Scientist: The binder covers a surface made of a helix, neighboring strands and a loop on a DUF4314 domain-containing protein from a Rhodocyclaceae bacterium.

The target is: MTDRAVDTRGHAVAVGDRIRILDITPDPDMDEDELEMVRFMIGSECEVDRIDEGGLVWVSMWWSCGDGTATSCAGLSSGQFERV

The starting minibinder is: SNFYLEQPGNGEAFEAFMLLIRLAEADPEEFREILEEYREIFSPEDFLRILEQFVRNFGLSRLSEENRKILREVIEELKAQ

This is the structural model for those sequences.
């Protein structure tokens, strides 16, 4: 029926909703910069960008300055975020 | 992979990334010093946008009361320009 995800408490979320990141699963090959960004992102609030076919909730943070943009993206399972 | 980081090759986007990380863990003296340091790197318009992004994503509730006051002071100064 709905392809909506649920947060760690069972609350429904959809694209555009605000969530707080509770955890991000690190990849084994992350470098120190990536790990530092993961540490920053945990606890941060983001908007849901999309929900993929596997049910992951994708969020991103980005910074634009001058002619450049840096973007970090995370796919979160139900236990890894809470709706705010 | 459930995480990825895309960084451009230019230095300003990387410096914005470093600013966010450093502000997140700074005590009040460090917080002000970091803000003064990075104010020299970015245009006022870019600096304001980066700080507003920090508020939106990191959140004021995660900052100490003193760091919140410092951040709001700097943001208001930038808006007044």
């Amino acid at each position: 029926m709905t392809d909506r995800a649920v947060d760690t408490r069972g609350h429904a979320v959809a694209v555009g909703d605000r969530i707080r990141i509770l955890d991000i699963t690190p990849d084994p090959d992350m470098d120190e910069d990536e790990l530092e960004m993961v540490r920053f992102m945990i606890g941060s609030e983001c908007e849901v960008d999309r929900i993929d076919e596997g049910g992951l909730v994708w969020v991103s943070m980005w910074w634009s300055c001058g002619d450049g943009t840096a973007t970090s993206c995370a796919g979160l399972s139900s236990g890894q975020f809470e709706r705010v | 992979s459930n995480f990825y980081l895309e960084q451009p090759g230019n230095g300003e986007a990387f410096e914005a990334f470093m600013l966010l990380i450093r502000l997140a863990e700074a005590d009040p003296e460090e917080f002000r010093e970091i803000l003064e340091e990075y104010r020299e790197i970015f245009s006022p318009e870019d600096f304001l946008r980066i700080l507003e992004q920090f508020v939106r994503n990191f959140g004021l509730s995660r900052l100490s009361e003193e760091n919140r006051k410092i951040l709001r002071e700097v943001i208001e100064e930038l808006k007044a320009q």

Colleague: Each complex here is a computed model, and each binding outcome a prediction drawn from it. Every trial edits the working design, the best so far, and is compared with it.

Scientist: Binder N57, in helix 3, hydrogen-bonds with the backbone of target E45 and rests against M61. What does N57Q do?

Colleague: It ranks worse. No reliable pose emerges, so I can only suggest that the longer, flexible amide suits this spot poorly.

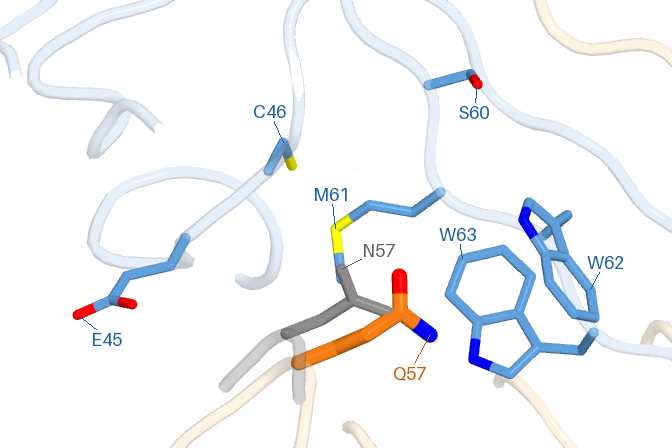
N57Q near target E45 and M61, with the old side chain gray, the new one orange and target residues blue. In every panel, a dashed line is a polar contact in that particular model; only those that persist from model to model count as bonds in the text.

Scientist: And L5A? That leucine on the binder's strand touches target E34 and S72.

Colleague: Alanine ranks worse, with its placement uncertain. A methyl group probably covers too little surface.

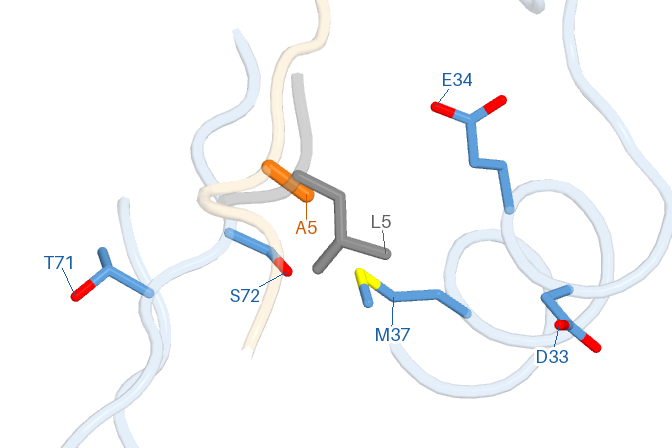
L5A beside target E34 and S72.

Scientist: In helix 3, binder D46 meets target C65 and hydrogen-bonds to the G66 backbone. What about D46T?

Colleague: That ranks worse, without a dependable pose. Branched threonine may reach the loop poorly or strain the helix.

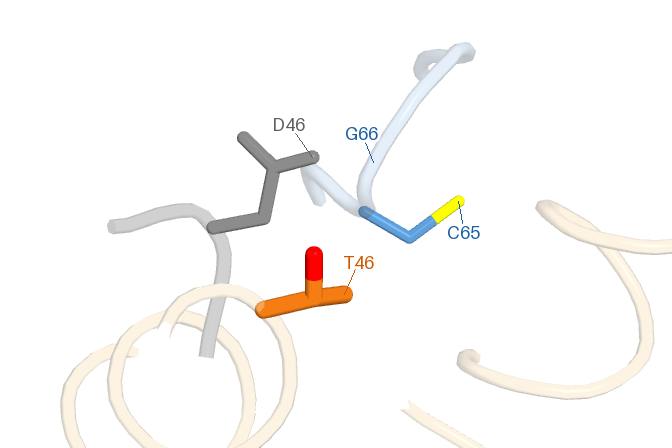
D46T with target C65 and G66.

Scientist: Q53H changes a helix 3 glutamine that hydrogen-bonds to the backbone of target W62. How does it fare?

Colleague: Worse than the working design. Its contacts are unresolved, though a rigid ring may fit less readily than glutamine.

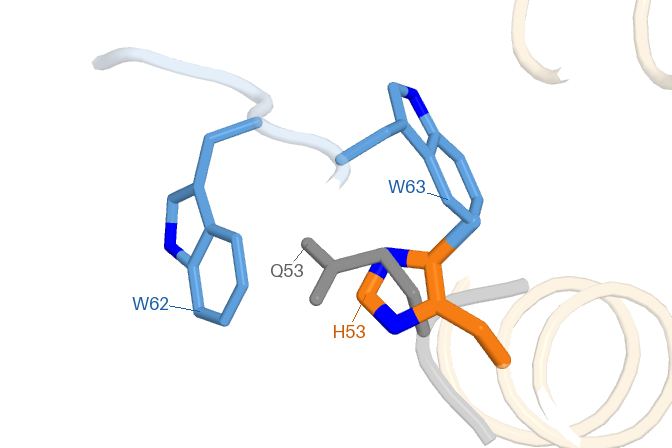
Q53H alongside target W62 and W63.

Scientist: Farther along that helix, F58 leans on target F40. What happens with F58S?

Colleague: The ranking worsens, and the model offers no trustworthy arrangement. Small, polar serine presumably sacrifices packing between aromatic rings.

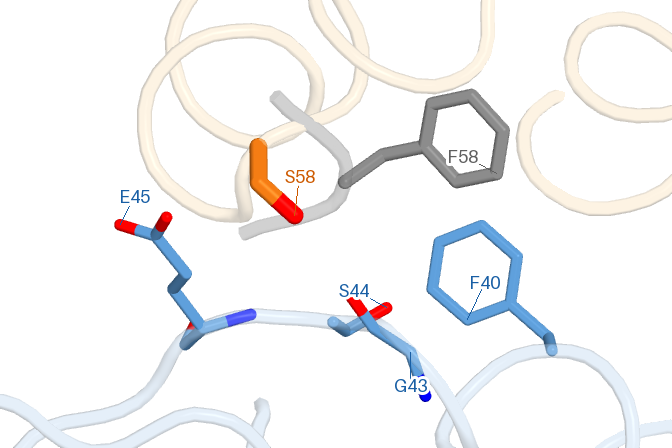
F58S overlaid on the earlier design's pose, near target F40 and S44.

Scientist: N57F returns to the asparagine beside target E45 and M61. What follows?

Colleague: It ranks far better and becomes the working design. Binder F57 keeps the backbone pairing with target E45, adds a backbone hydrogen bond to S44, and lies against both M61 and W62. Elsewhere, binder L5 gains target W63, while binder Q53 loses its hydrogen bond. Given glutamine's result, the benefit probably comes from a broad hydrophobic face rather than extra length.

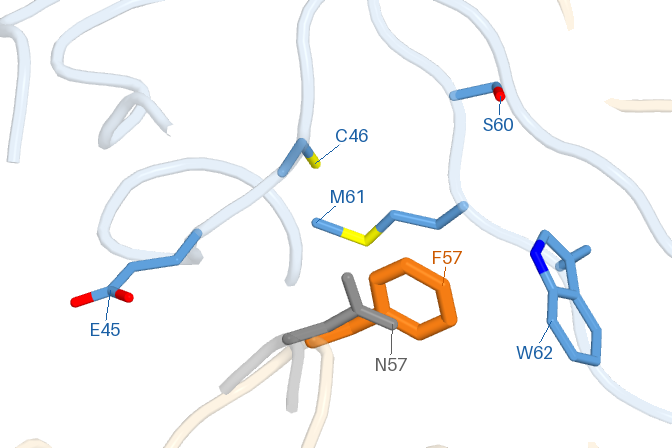
N57F among target E45, M61 and W62.

Scientist: On the binder's strand, F3 nestles among target I24, M30, E34, M37, V38 and S72. How does F3W compare?

Colleague: Tryptophan ranks far worse. It hydrogen-bonds to target S72 and reaches A74 but loses I24, and binder L5 parts from target D33, E34 and W63. The bigger ring may unsettle the strand.

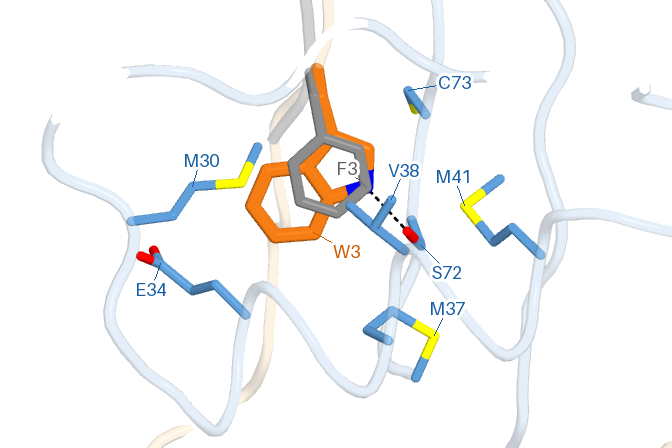
F3W amid target M30, M37, V38 and S72.

Scientist: What about F58Y, at the phenylalanine touching target F40?

Colleague: This ranks better and joins N57F in the working design. Tyrosine retains the F40 contact, and binder N10 gains a hydrogen bond to the backbone of target C65. The ring likely preserves what serine loses, but no direct contact explains the hydroxyl's advantage.

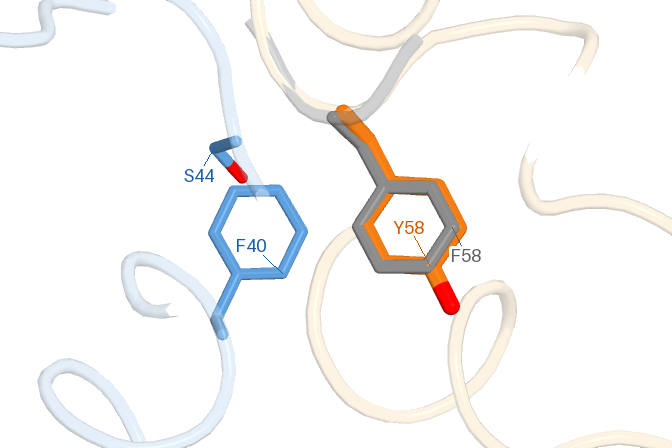
F58Y next to target F40 and S44.

Scientist: Binder Y4 pairs its strand backbone with target C73 and also presses against it. And Y4R?

Colleague: Arginine ranks worse. The backbone pairing survives but the packing disappears, suggesting that a flat ring covers this strand better than a flexible, charged chain.

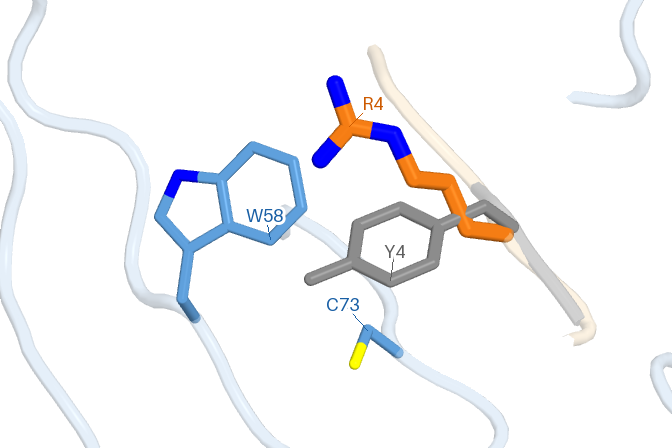
Y4R with target W58 and C73.

Scientist: N10G edits the binder loop asparagine that bonds to target C65's backbone. Where does it rank?

Colleague: Far worse. Glycine makes no lasting target contact, and binder E12 loses its hold on target G66. Removing a hydrogen bond while adding flexibility probably loosens the loop.

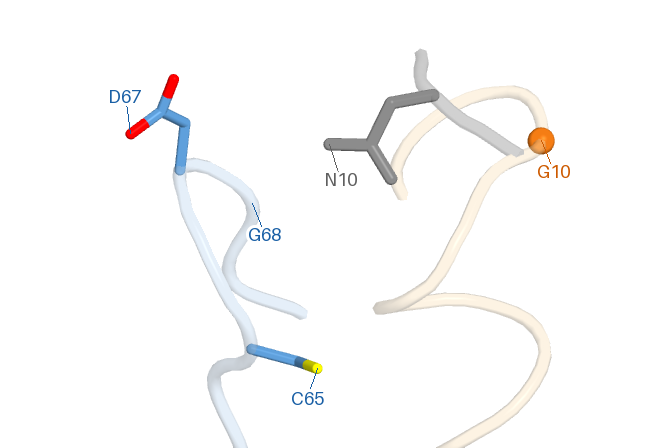
N10G near target C65, D67 and G68.

Scientist: Suppose F3W comes with Y58 in place. Binder F3 now touches target M30, E34, M37 and V38.

Colleague: Again it ranks far worse. Tryptophan keeps those neighbors and bonds to target S72, but binder L5 loses target E34, as before. The added bond apparently cannot offset a poorer fit.

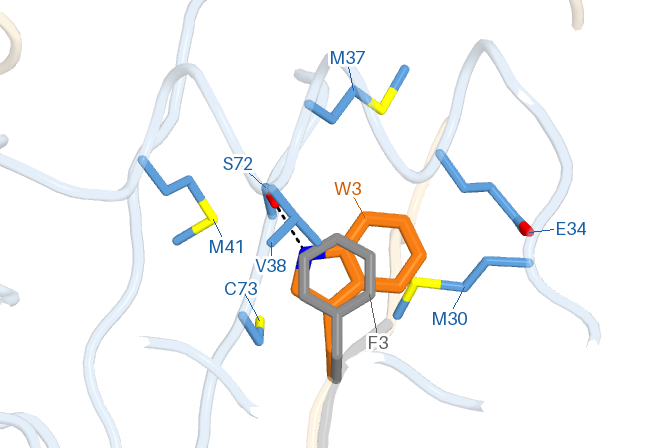
F3W surrounded by target M30, E34, V38 and S72.

Scientist: In helix 1, binder L20 sits against target F40 and W63. What comes of L20A?

Colleague: It ranks about the same, so leucine stays. Alanine still touches both rings, while contacts elsewhere come and go. Leucine's bulk seems dispensable here.

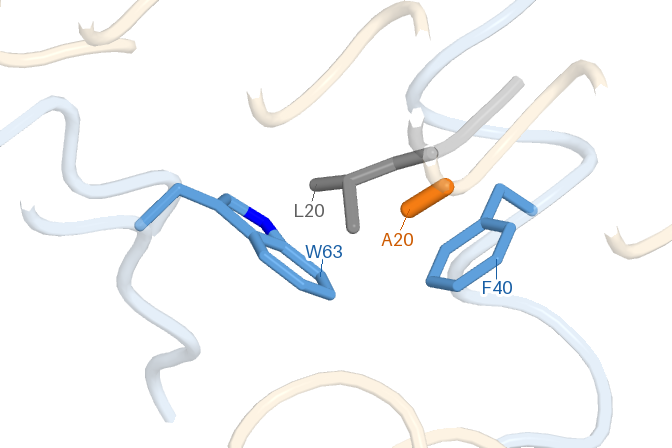
L20A beside target F40 and W63.

Scientist: The binder's loop lays P8 against target C65, G68, T69 and A70. How about P8D?

Colleague: That edit ranks far worse. Aspartate hydrogen-bonds with target T69's backbone but loses proline's packing, and binder N10 and E12 lose their bonds to the target backbone. Proline's rigid ring probably shapes this whole stretch.

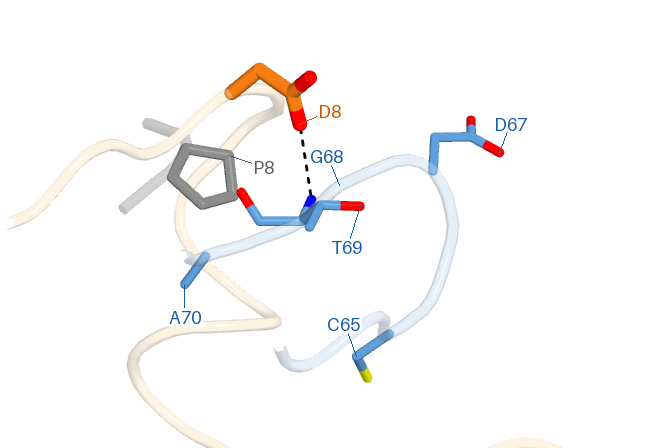
P8D with target C65, G68, T69 and A70.

Scientist: Next door, binder Q7 touches target A70. What does Q7V give?

Colleague: A worse ranking. Valine still meets A70, but binder P8 and N10 lose contact with target C65. Branching close to the backbone may alter the loop's shape.

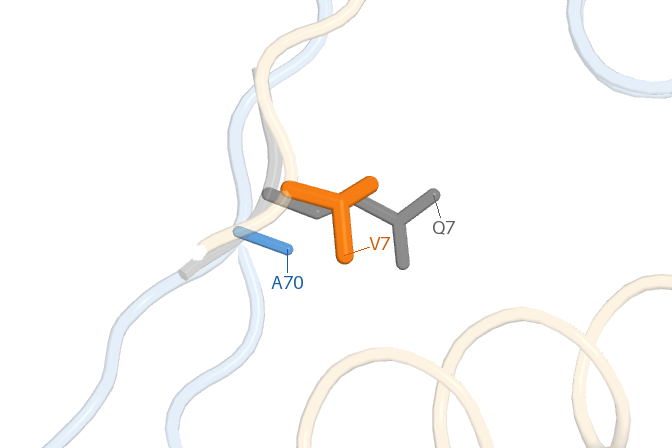
Q7V alongside target A70.

Scientist: Binder E12, in helix 1, contacts target C65 and G66, hydrogen-bonding to the latter's backbone. And E12L?

Colleague: Leucine ranks worse. It keeps only C65, and binder R49 and Q53 lose target S64 and W63, respectively. Its side chain cannot hydrogen-bond, which likely matters beside this loop.

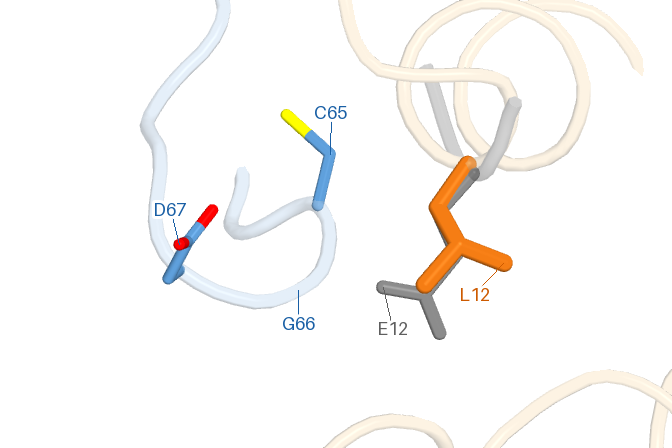
E12L near target C65, G66 and D67.

Scientist: On the same binder helix, F17 rests against target D33 and M37. How does F17Y turn out?

Colleague: It ranks far worse. Tyrosine keeps target M37 and trades D33 for W63, while binder P8 and N10 lose loop contacts. The hydroxyl may be hard to accommodate among nonpolar neighbors.

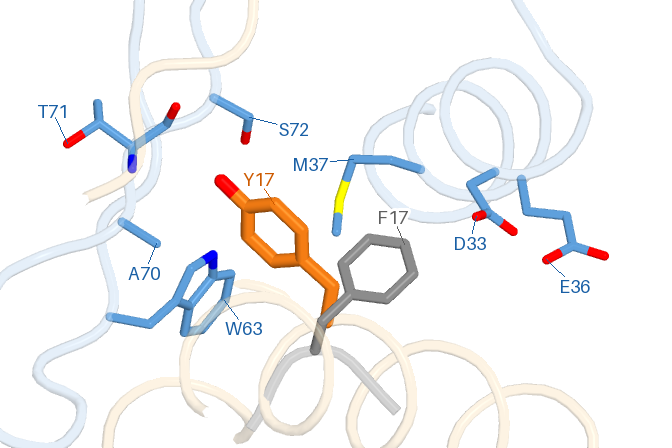
F17Y among target D33, M37 and W63.

Scientist: Which design is best overall?

Colleague: The one carrying N57F and F58Y. It ranks far better than the start, with a confidently predicted interface.

Its sequence is: SNFYLEQPGNGEAFEAFMLLIRLAEADPEEFREILEEYREIFSPEDFLRILEQFVRFYGLSRLSEENRKILREVIEELKAQ

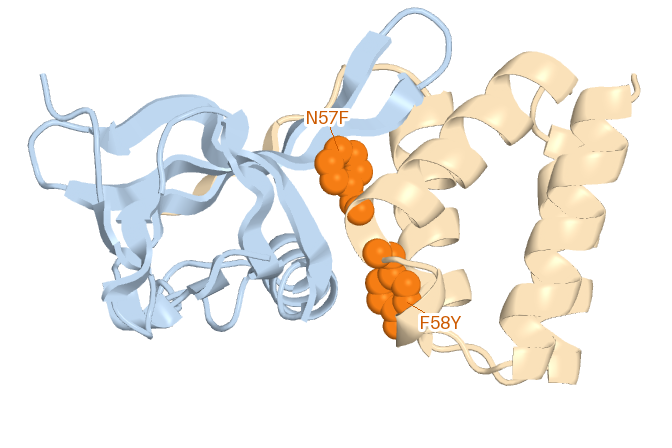
The whole final complex, with the target pale blue, the binder pale orange, and the N57F and F58Y side chains as orange spheres.

Scientist: So what does this target want from a binder?

Colleague: The predictions favor a binder strand paired with the backbone of target T71 and C73, carrying phenylalanine at 3, tyrosine at 4 and leucine at 5. Around the target's C65 to A70 stretch, they favor binder Q7, a rigid P8, and hydrogen-bonding side chains at 10 and 12. In helix 3, they prefer keeping D46 and Q53, with phenylalanine at 57 against target M61 and W62, and tyrosine at 58 against target F40. Binder position 20 tolerates alanine.

They argue against enlarging binder F3 to tryptophan, shrinking positions 5 or 58, and putting arginine at 4 or aspartate at 8. Each aromatic site needs separate judgment: the same added hydroxyl that improves predicted binding at 58 is strongly disfavored at 17.